# Reshaping a nanobody interface, side chain by side chain

The target is a dinitrogenase iron-molybdenum cofactor biosynthesis domain-containing protein from Methanobacteriaceae.

Target sequence: MKIAVASSDQINTDHFGRARGFAIYQWNGDEVEFIEYMENNINPEEKHQWQEGLNILGDCEVIIASQAGMKAKYGIKKANLKLVEDEGTIEEVLERFIKHEKFMSKL

Starting nanobody, numbered sequentially along its chain: QVQLQESGGGLVQPGGSLRLSCAASGSDFSKYAMGWYRQPPGKQREWVATITSRGGPIYADSVKGRFAISRDNAKNTVYLQMNDLKPEDTAVYYCNARRSREDSWGQGTQVTVSS

In silico complex, binder last:
């Protein structure tokens, strides 16, 4: 499972549409591994930056961000990706996500 | 590495339709995001549409509502249905396959929309 975490400082989660990039993790069901940080080529003078962010995450399954705008939420859903809105450090939000996913797999 | 081959380009009148196909070779096709880009005459290559590895489409605003991207993982093929074509859709269309840092490109197929 590939997980993308929206982050500008690679420490804390950030807004999906305004983040400088995405920290990419691979989760094998047991352990999570950092893969790469993908910069979001944000031009501050351009609109529709959430579409470009979503485009570069096309091989991901889950997106974690502190928040996302309504158009981005709809686009993520239509892309068949899961959005998790959570605020904190990347480590904290990943830990909460994985704990939740492991619990749900036992139901 | 994935090798990509586009087909289905041609000459069409304004308001017409074309369907592009992109056949991929290699393993793990279902793990790739597949995309279409285009390069209009004298312009830089621009993004058109992406279909995620989960099968969800994403469109550039300029083609939304007129183009439909789809994939068939059993045939290792991605499609772009182009409807209500306009002269400004004239370009070389490129297929793209993306997985993490992998970027693979086809050779392109010409689409010309003219009276």
């Amino acid at each position: 499972m590939k997980i993308a975490v929206a982050s500008s400082d690679q420490i804390n989660t950030d807004h999906f549409g305004r983040a400088r990039g995405f920290a990419i993790y691979q989760w094998n069901g047991d352990e999570v591994e950092f893969i790469e940080y993908m910069e979001n080529n944000i031009n501050p003078e351009e609109k529709h930056q959430w579409q470009e962010g979503l485009n570069i995450l096309g091989d991901c399954e889950v997106i974690i961000a502190s928040q996302a705008g309504m158009k981005a939420k709809y686009g993520i859903k239509k892309a068949n990706l899961k959005l998790v809105e959570d605020e904190g450090t990347i480590e904290e939000v990943l830990e909460r996500f994985i704990k939740h996913e492991k619990f749900m797999s036992k139901l | 590495q994935v090798q990509l081959q586009e087909s289905g380009g041609g000459l069409v009148q304004p308001g017409g339709s074309l369907r592009l196909s992109c056949a991929a070779s290699g393993s793990d096709f279902s793990k790739y995001a597949m995309g279409w880009y285009r390069q209009p005459p004298g312009k830089q290559r621009e993004w058109v549409a992406t279909i995620t590895s989960r099968g969800g489409p994403i469109y550039a605003d300029s083609v939304k509502g007129r183009f439909a991207i789809s994939r068939d993982n059993a045939k290792n093929t991605v499609y772009l249905q182009m409807n209500d074509l306009k002269p400004e859709d004239t370009a070389v269309y490129y297929c793209n396959a993306r997985r993490s840092r992998e970027d693979s490109w086809g050779q392109g197929t010409q689409v010309t929309v003219s009276s």

All structures and binding effects here are computed, and only experiments could confirm them.

## CDR3 beside the target's K2

Problem: What does the replacement S100G do in the binder's CDR3 loop?

Solution: Predicted affinity decreases. Glycine keeps the backbone hydrogen bond to target D59 but lacks the hydroxyl that bonds to target K2, which probably explains the loss.

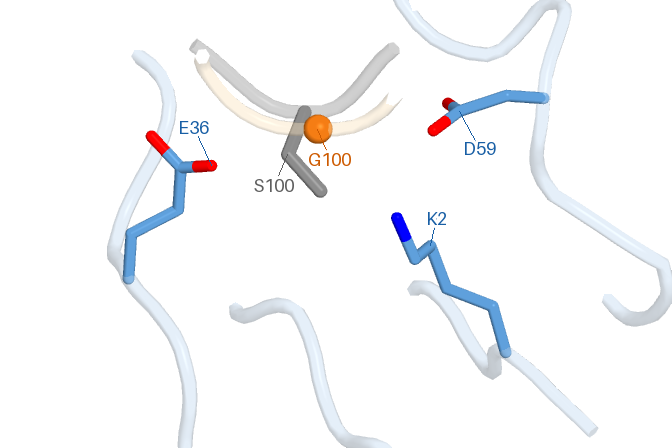
S100G near target K2, E36 and D59, with the old side chain gray, the new one orange and target residues blue. Dashes in these pictures mark polar contacts in a single prediction; the text follows the consensus of the predictions, so the two can differ.

Problem: How does S100R fare at the same position?

Solution: By the model, it is far less likely to bind. The backbone bond to target D59 survives, but a positive charge replaces the hydrogen bond to target K2, suggesting repulsion. The starting sequence remains the working design.

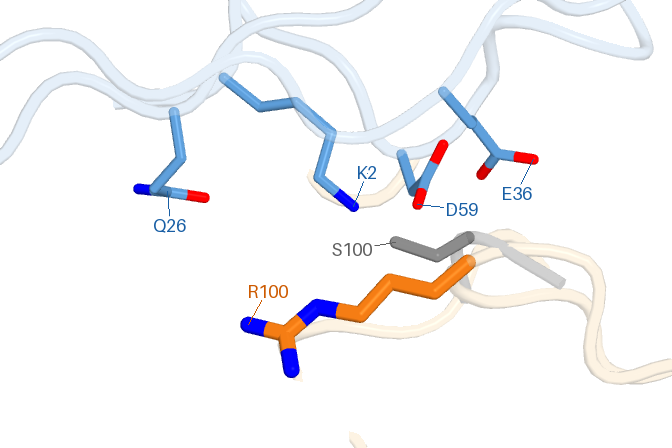
S100R beside target K2, E36 and D59.

## CDR1, CDR2 and CDR3 around the target's loops

Problem: What happens with A33V in CDR1 and G56T in CDR2?

Solution: Predicted affinity falls sharply. Binder A33 rests against target G58, while binder G56 skims target K78, A79 and N80. Branched side chains may crowd these spots, but the variant cannot be placed reliably, and neither replacement can be singled out.

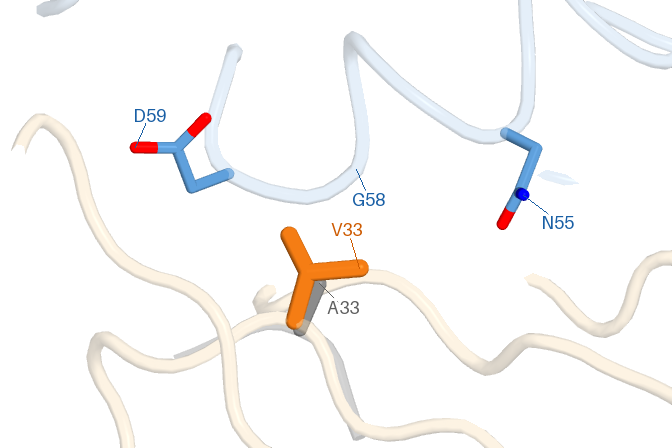
A33V laid onto the earlier design's pose, near target N55, G58 and D59.

Problem: What comes of pairing R98T with S100D in CDR3?

Solution: The model makes binding much less likely. Binder R98 grazes target N55, I56 and D59, whereas threonine reaches only D59. Aspartate forms a salt bridge with target K2 but sits near the negative D59. Binder S53 also loses a hydrogen bond to target G58. This step alone cannot separate the two replacements.

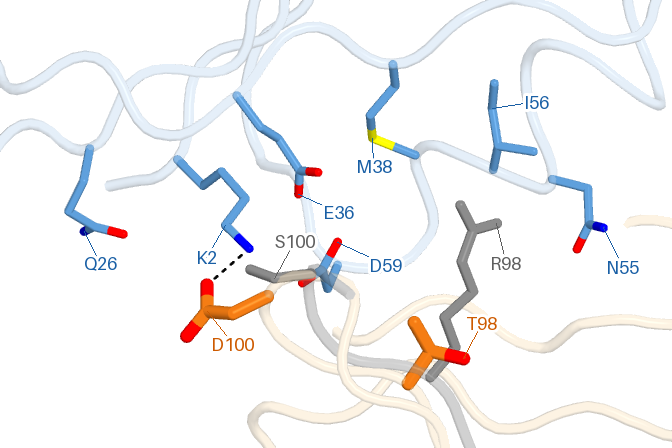
R98T and S100D with target K2, N55, I56 and D59.

Problem: How does CDR2 respond to G55L?

Solution: Predicted affinity drops steeply. Binder G55 only brushes target N80, and the variant has no dependable docking position. Glycine may allow a loop shape that leucine resists, though the contacts do not establish this.

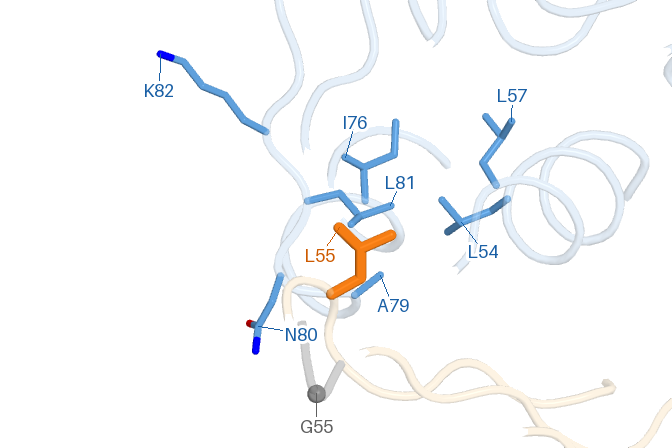
G55L laid onto the earlier design's pose, near target A79, N80 and L81.

Problem: What about P57I with I58L, further along CDR2?

Solution: The pair is far less likely to bind, by the model. In the working design, P57 lightly meets target K78 and A79, and I58 nestles against target L54 and A79. The variant's placement is uncertain. Lost proline rigidity or altered hydrophobic shape could each matter.

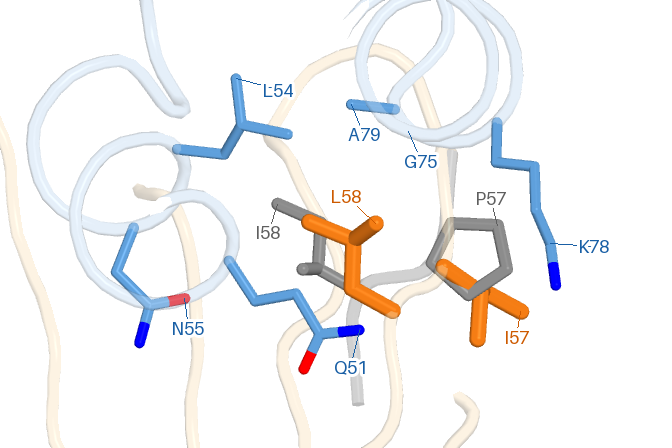
P57I and I58L near target L54, K78 and A79.

## Around the target's charged K2, D59 and E61

Problem: What does CDR3's S100D do on its own?

Solution: Predicted affinity is essentially unchanged, and the working design keeps serine. The hydrogen bond to target K2 becomes a salt bridge, perhaps offset by repulsion from target D59. This points to R98T, alone or in combination with aspartate, as the source of the earlier pair's loss.

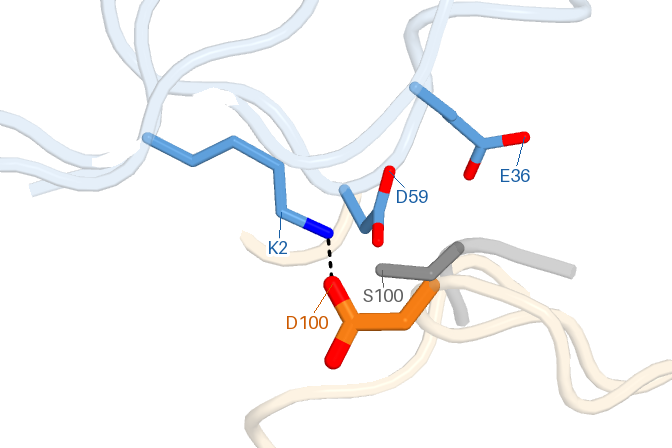
S100D with target K2, E36 and D59.

Problem: What follows when S53Y puts an aromatic ring in CDR2?

Solution: A large decrease in predicted affinity follows. The backbones of this residue and target G58 stay bonded, but serine's side-chain bond to G58 disappears. Tyrosine leans on target D59 and hydrogen-bonds to target E61, while binder R54 loses its packing against target L81. The new contacts apparently cannot replace serine's close fit.

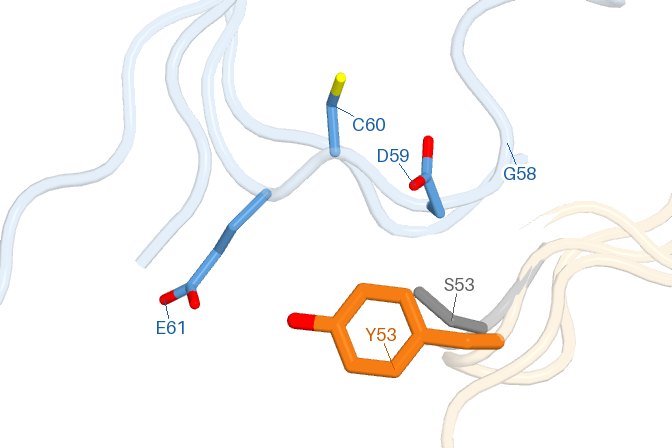
S53Y beside target G58, D59 and E61.

Problem: How do S53E in CDR2 and R101Y in CDR3 fare together?

Solution: Binding becomes far less likely in the model. Binder S53 originally bonds to target G58, and binder R101 lies against target E36. No trustworthy arrangement emerges for the variant. Glutamate near target D59 could be repelled, but tyrosine may contribute too.

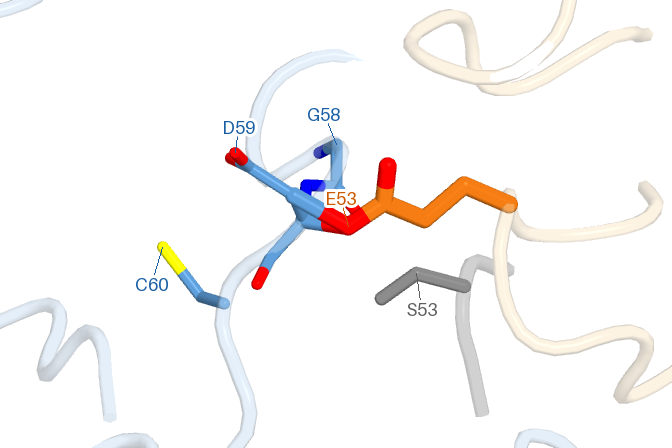
S53E near target G58, D59 and C60.

Problem: What is the effect of Y59R in CDR2 with R99D in CDR3?

Solution: Predicted affinity goes down. Binder position 59 loses its backbone hydrogen bond to target Q51. Binder D99 turns a like-charge encounter with target K2 into a salt bridge, but approaches the negative target D59. Binder R101 also shifts from target E36 to I35. Either replacement could be responsible.

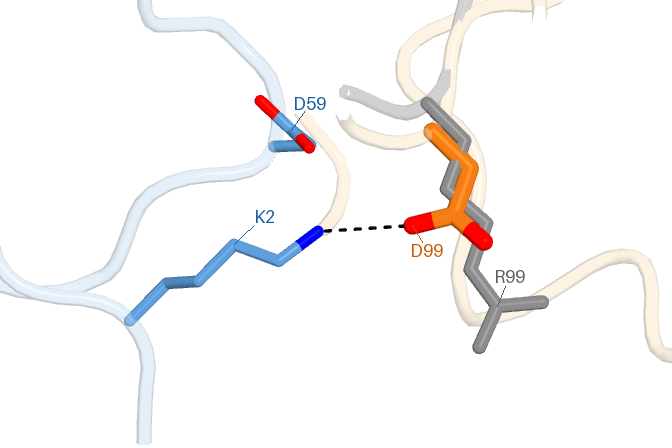
R99D with target K2 and D59.

## CDR2 against the target's A79 and N80

Problem: What happens when CDR2 takes both G56L and I58W?

Solution: The model rates binding as much less likely. Binder G56 originally just reaches target K78 through N80, and binder I58 fits against target L54 and A79. The added bulk may not fit, although without a reliable complex the cause stays open.

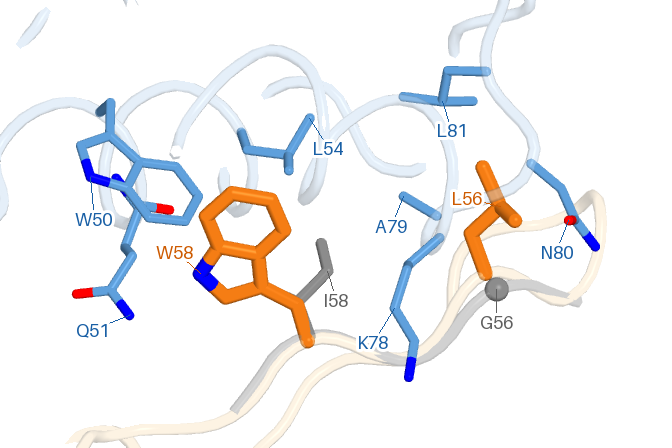
G56L and I58W laid onto the earlier design's pose, near target L54, K78, A79 and N80.

Problem: Where do R54T and P57N, both in CDR2, take the design?

Solution: Predicted affinity decreases. Threonine still touches target E61 and N80 and bonds to the backbones of target A79 and N80, but arginine's salt bridge to E61 and packing against target L81 are gone. Binder N57 adds a backbone bond to target K78. The new hydrogen bonds seem not to repay what the pair gives up.

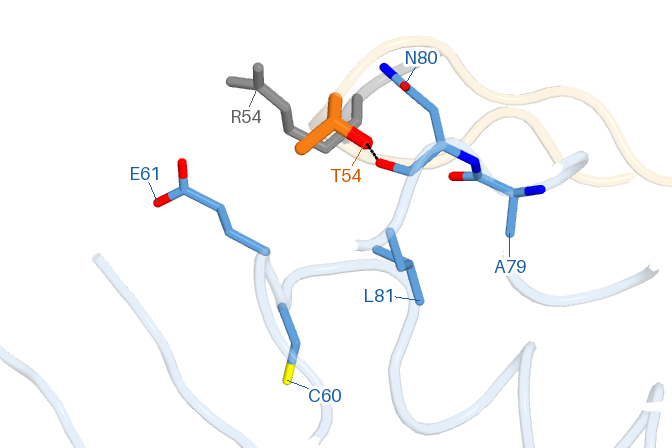
R54T with target E61, A79, N80 and L81.

Problem: What does T52Y do in CDR2?

Solution: It greatly decreases predicted affinity. Threonine sits against target G58 and A79 and hydrogen-bonds to the A79 backbone. Tyrosine is plausibly too large for that space, though the model cannot settle where the variant sits.

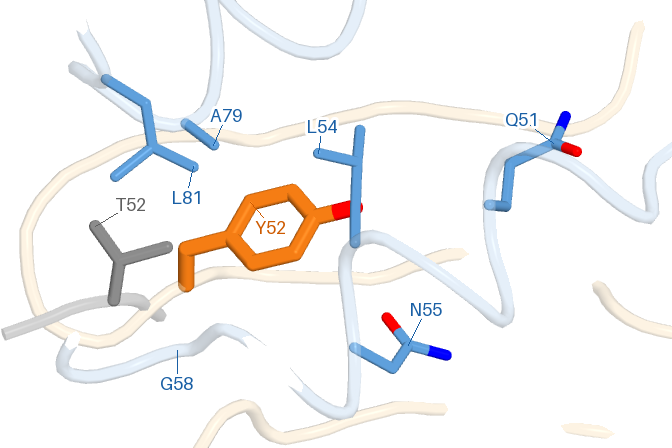
T52Y near target N55, G58 and A79.

## The binder's loops at the target's I35, G58 and E61

Problem: How does R101P in CDR3 change things?

Solution: Predicted affinity increases, and R101P enters the working design. Arginine lies against target E36, whereas proline rests on the hydrophobic target I35. Binder S100 trades its side-chain bond to target K2 for one to E36, and bonds to K2 through its backbone. Binder A33 gains contact with target D59, and binder R99 no longer sits close to K2. Proline may hold the loop in a better-fitting shape.

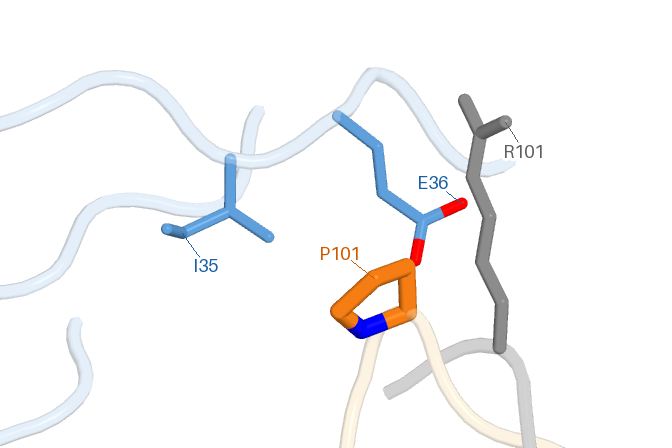
R101P beside target I35 and E36.

Problem: On this working design, what do A33R in CDR1 and S53P in CDR2 do?

Solution: They make binding far less likely, by the model. Arginine keeps alanine's contacts with target G58 and D59 and adds hydrogen bonds to target N55. Proline touches D59 but loses both of serine's bonds to G58, having neither a backbone NH nor a hydroxyl. That is a plausible cause, though this step does not isolate it.

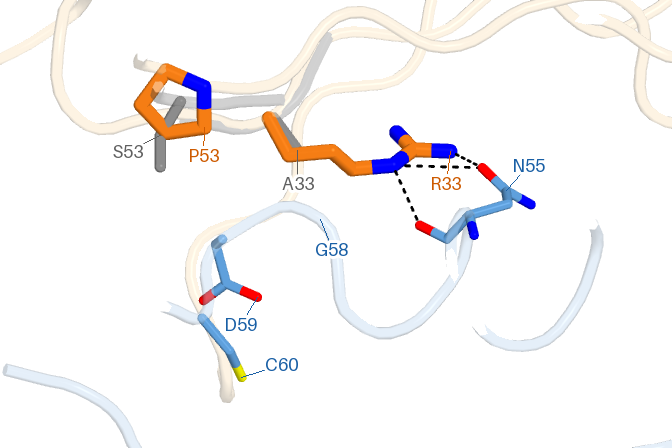
A33R and S53P with target N55, G58 and D59.

Problem: What results from R54L and Y59F in CDR2?

Solution: The design is more likely to bind, by the model, and both replacements are kept. Leucine gives up arginine's salt bridge to target E61 and side-chain bond to target N80, but packs against both residues and retains the backbone bond to N80. Binder position 59 only grazes target Q51, before and after. The contacts do not clearly explain the gain or assign it to either replacement.

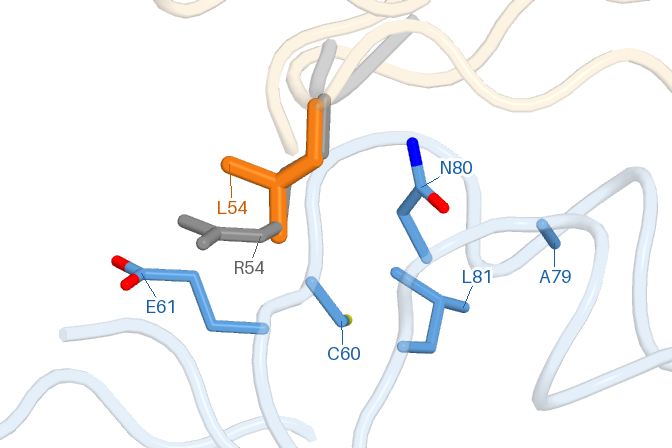
R54L near target E61, N80 and L81.

## The whole interface

The best design overall carries R54L, Y59F and R101P: QVQLQESGGGLVQPGGSLRLSCAASGSDFSKYAMGWYRQPPGKQREWVATITSLGGPIFADSVKGRFAISRDNAKNTVYLQMNDLKPEDTAVYYCNARRSPEDSWGQGTQVTVSS

Its predicted affinity exceeds that of the start, and its interface is modelled with confidence.

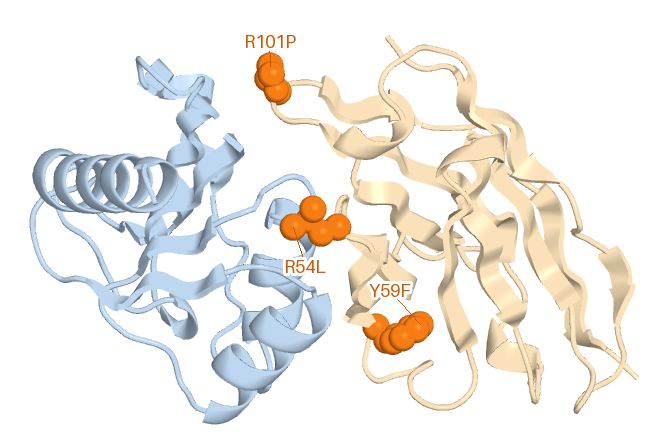
The final complex, with the target pale blue, the binder pale orange and the side chains changed by R54L, Y59F and R101P as orange spheres.

The predictions favor a binder that hydrogen-bonds to target N55 through Y37, W47 and T50, and to target Q51 through D61, though these positions go untested. Around target G58 and A79, they favor the binder's small A33, its compact hydroxyl-bearing T52 and S53, and its hydrophobic I58, with the S53 backbone bond intact. Binder position 54 needs no salt bridge: leucine, alongside F59, serves against target E61 and N80.

In CDR3, the predictions favor R98 against target I56, a small polar residue at 100 near target K2 and E36, and proline at 101 against target I35. They argue against aromatic bulk at binder positions 52 and 53, leucine in place of G55, and either glycine or a positive charge at 100.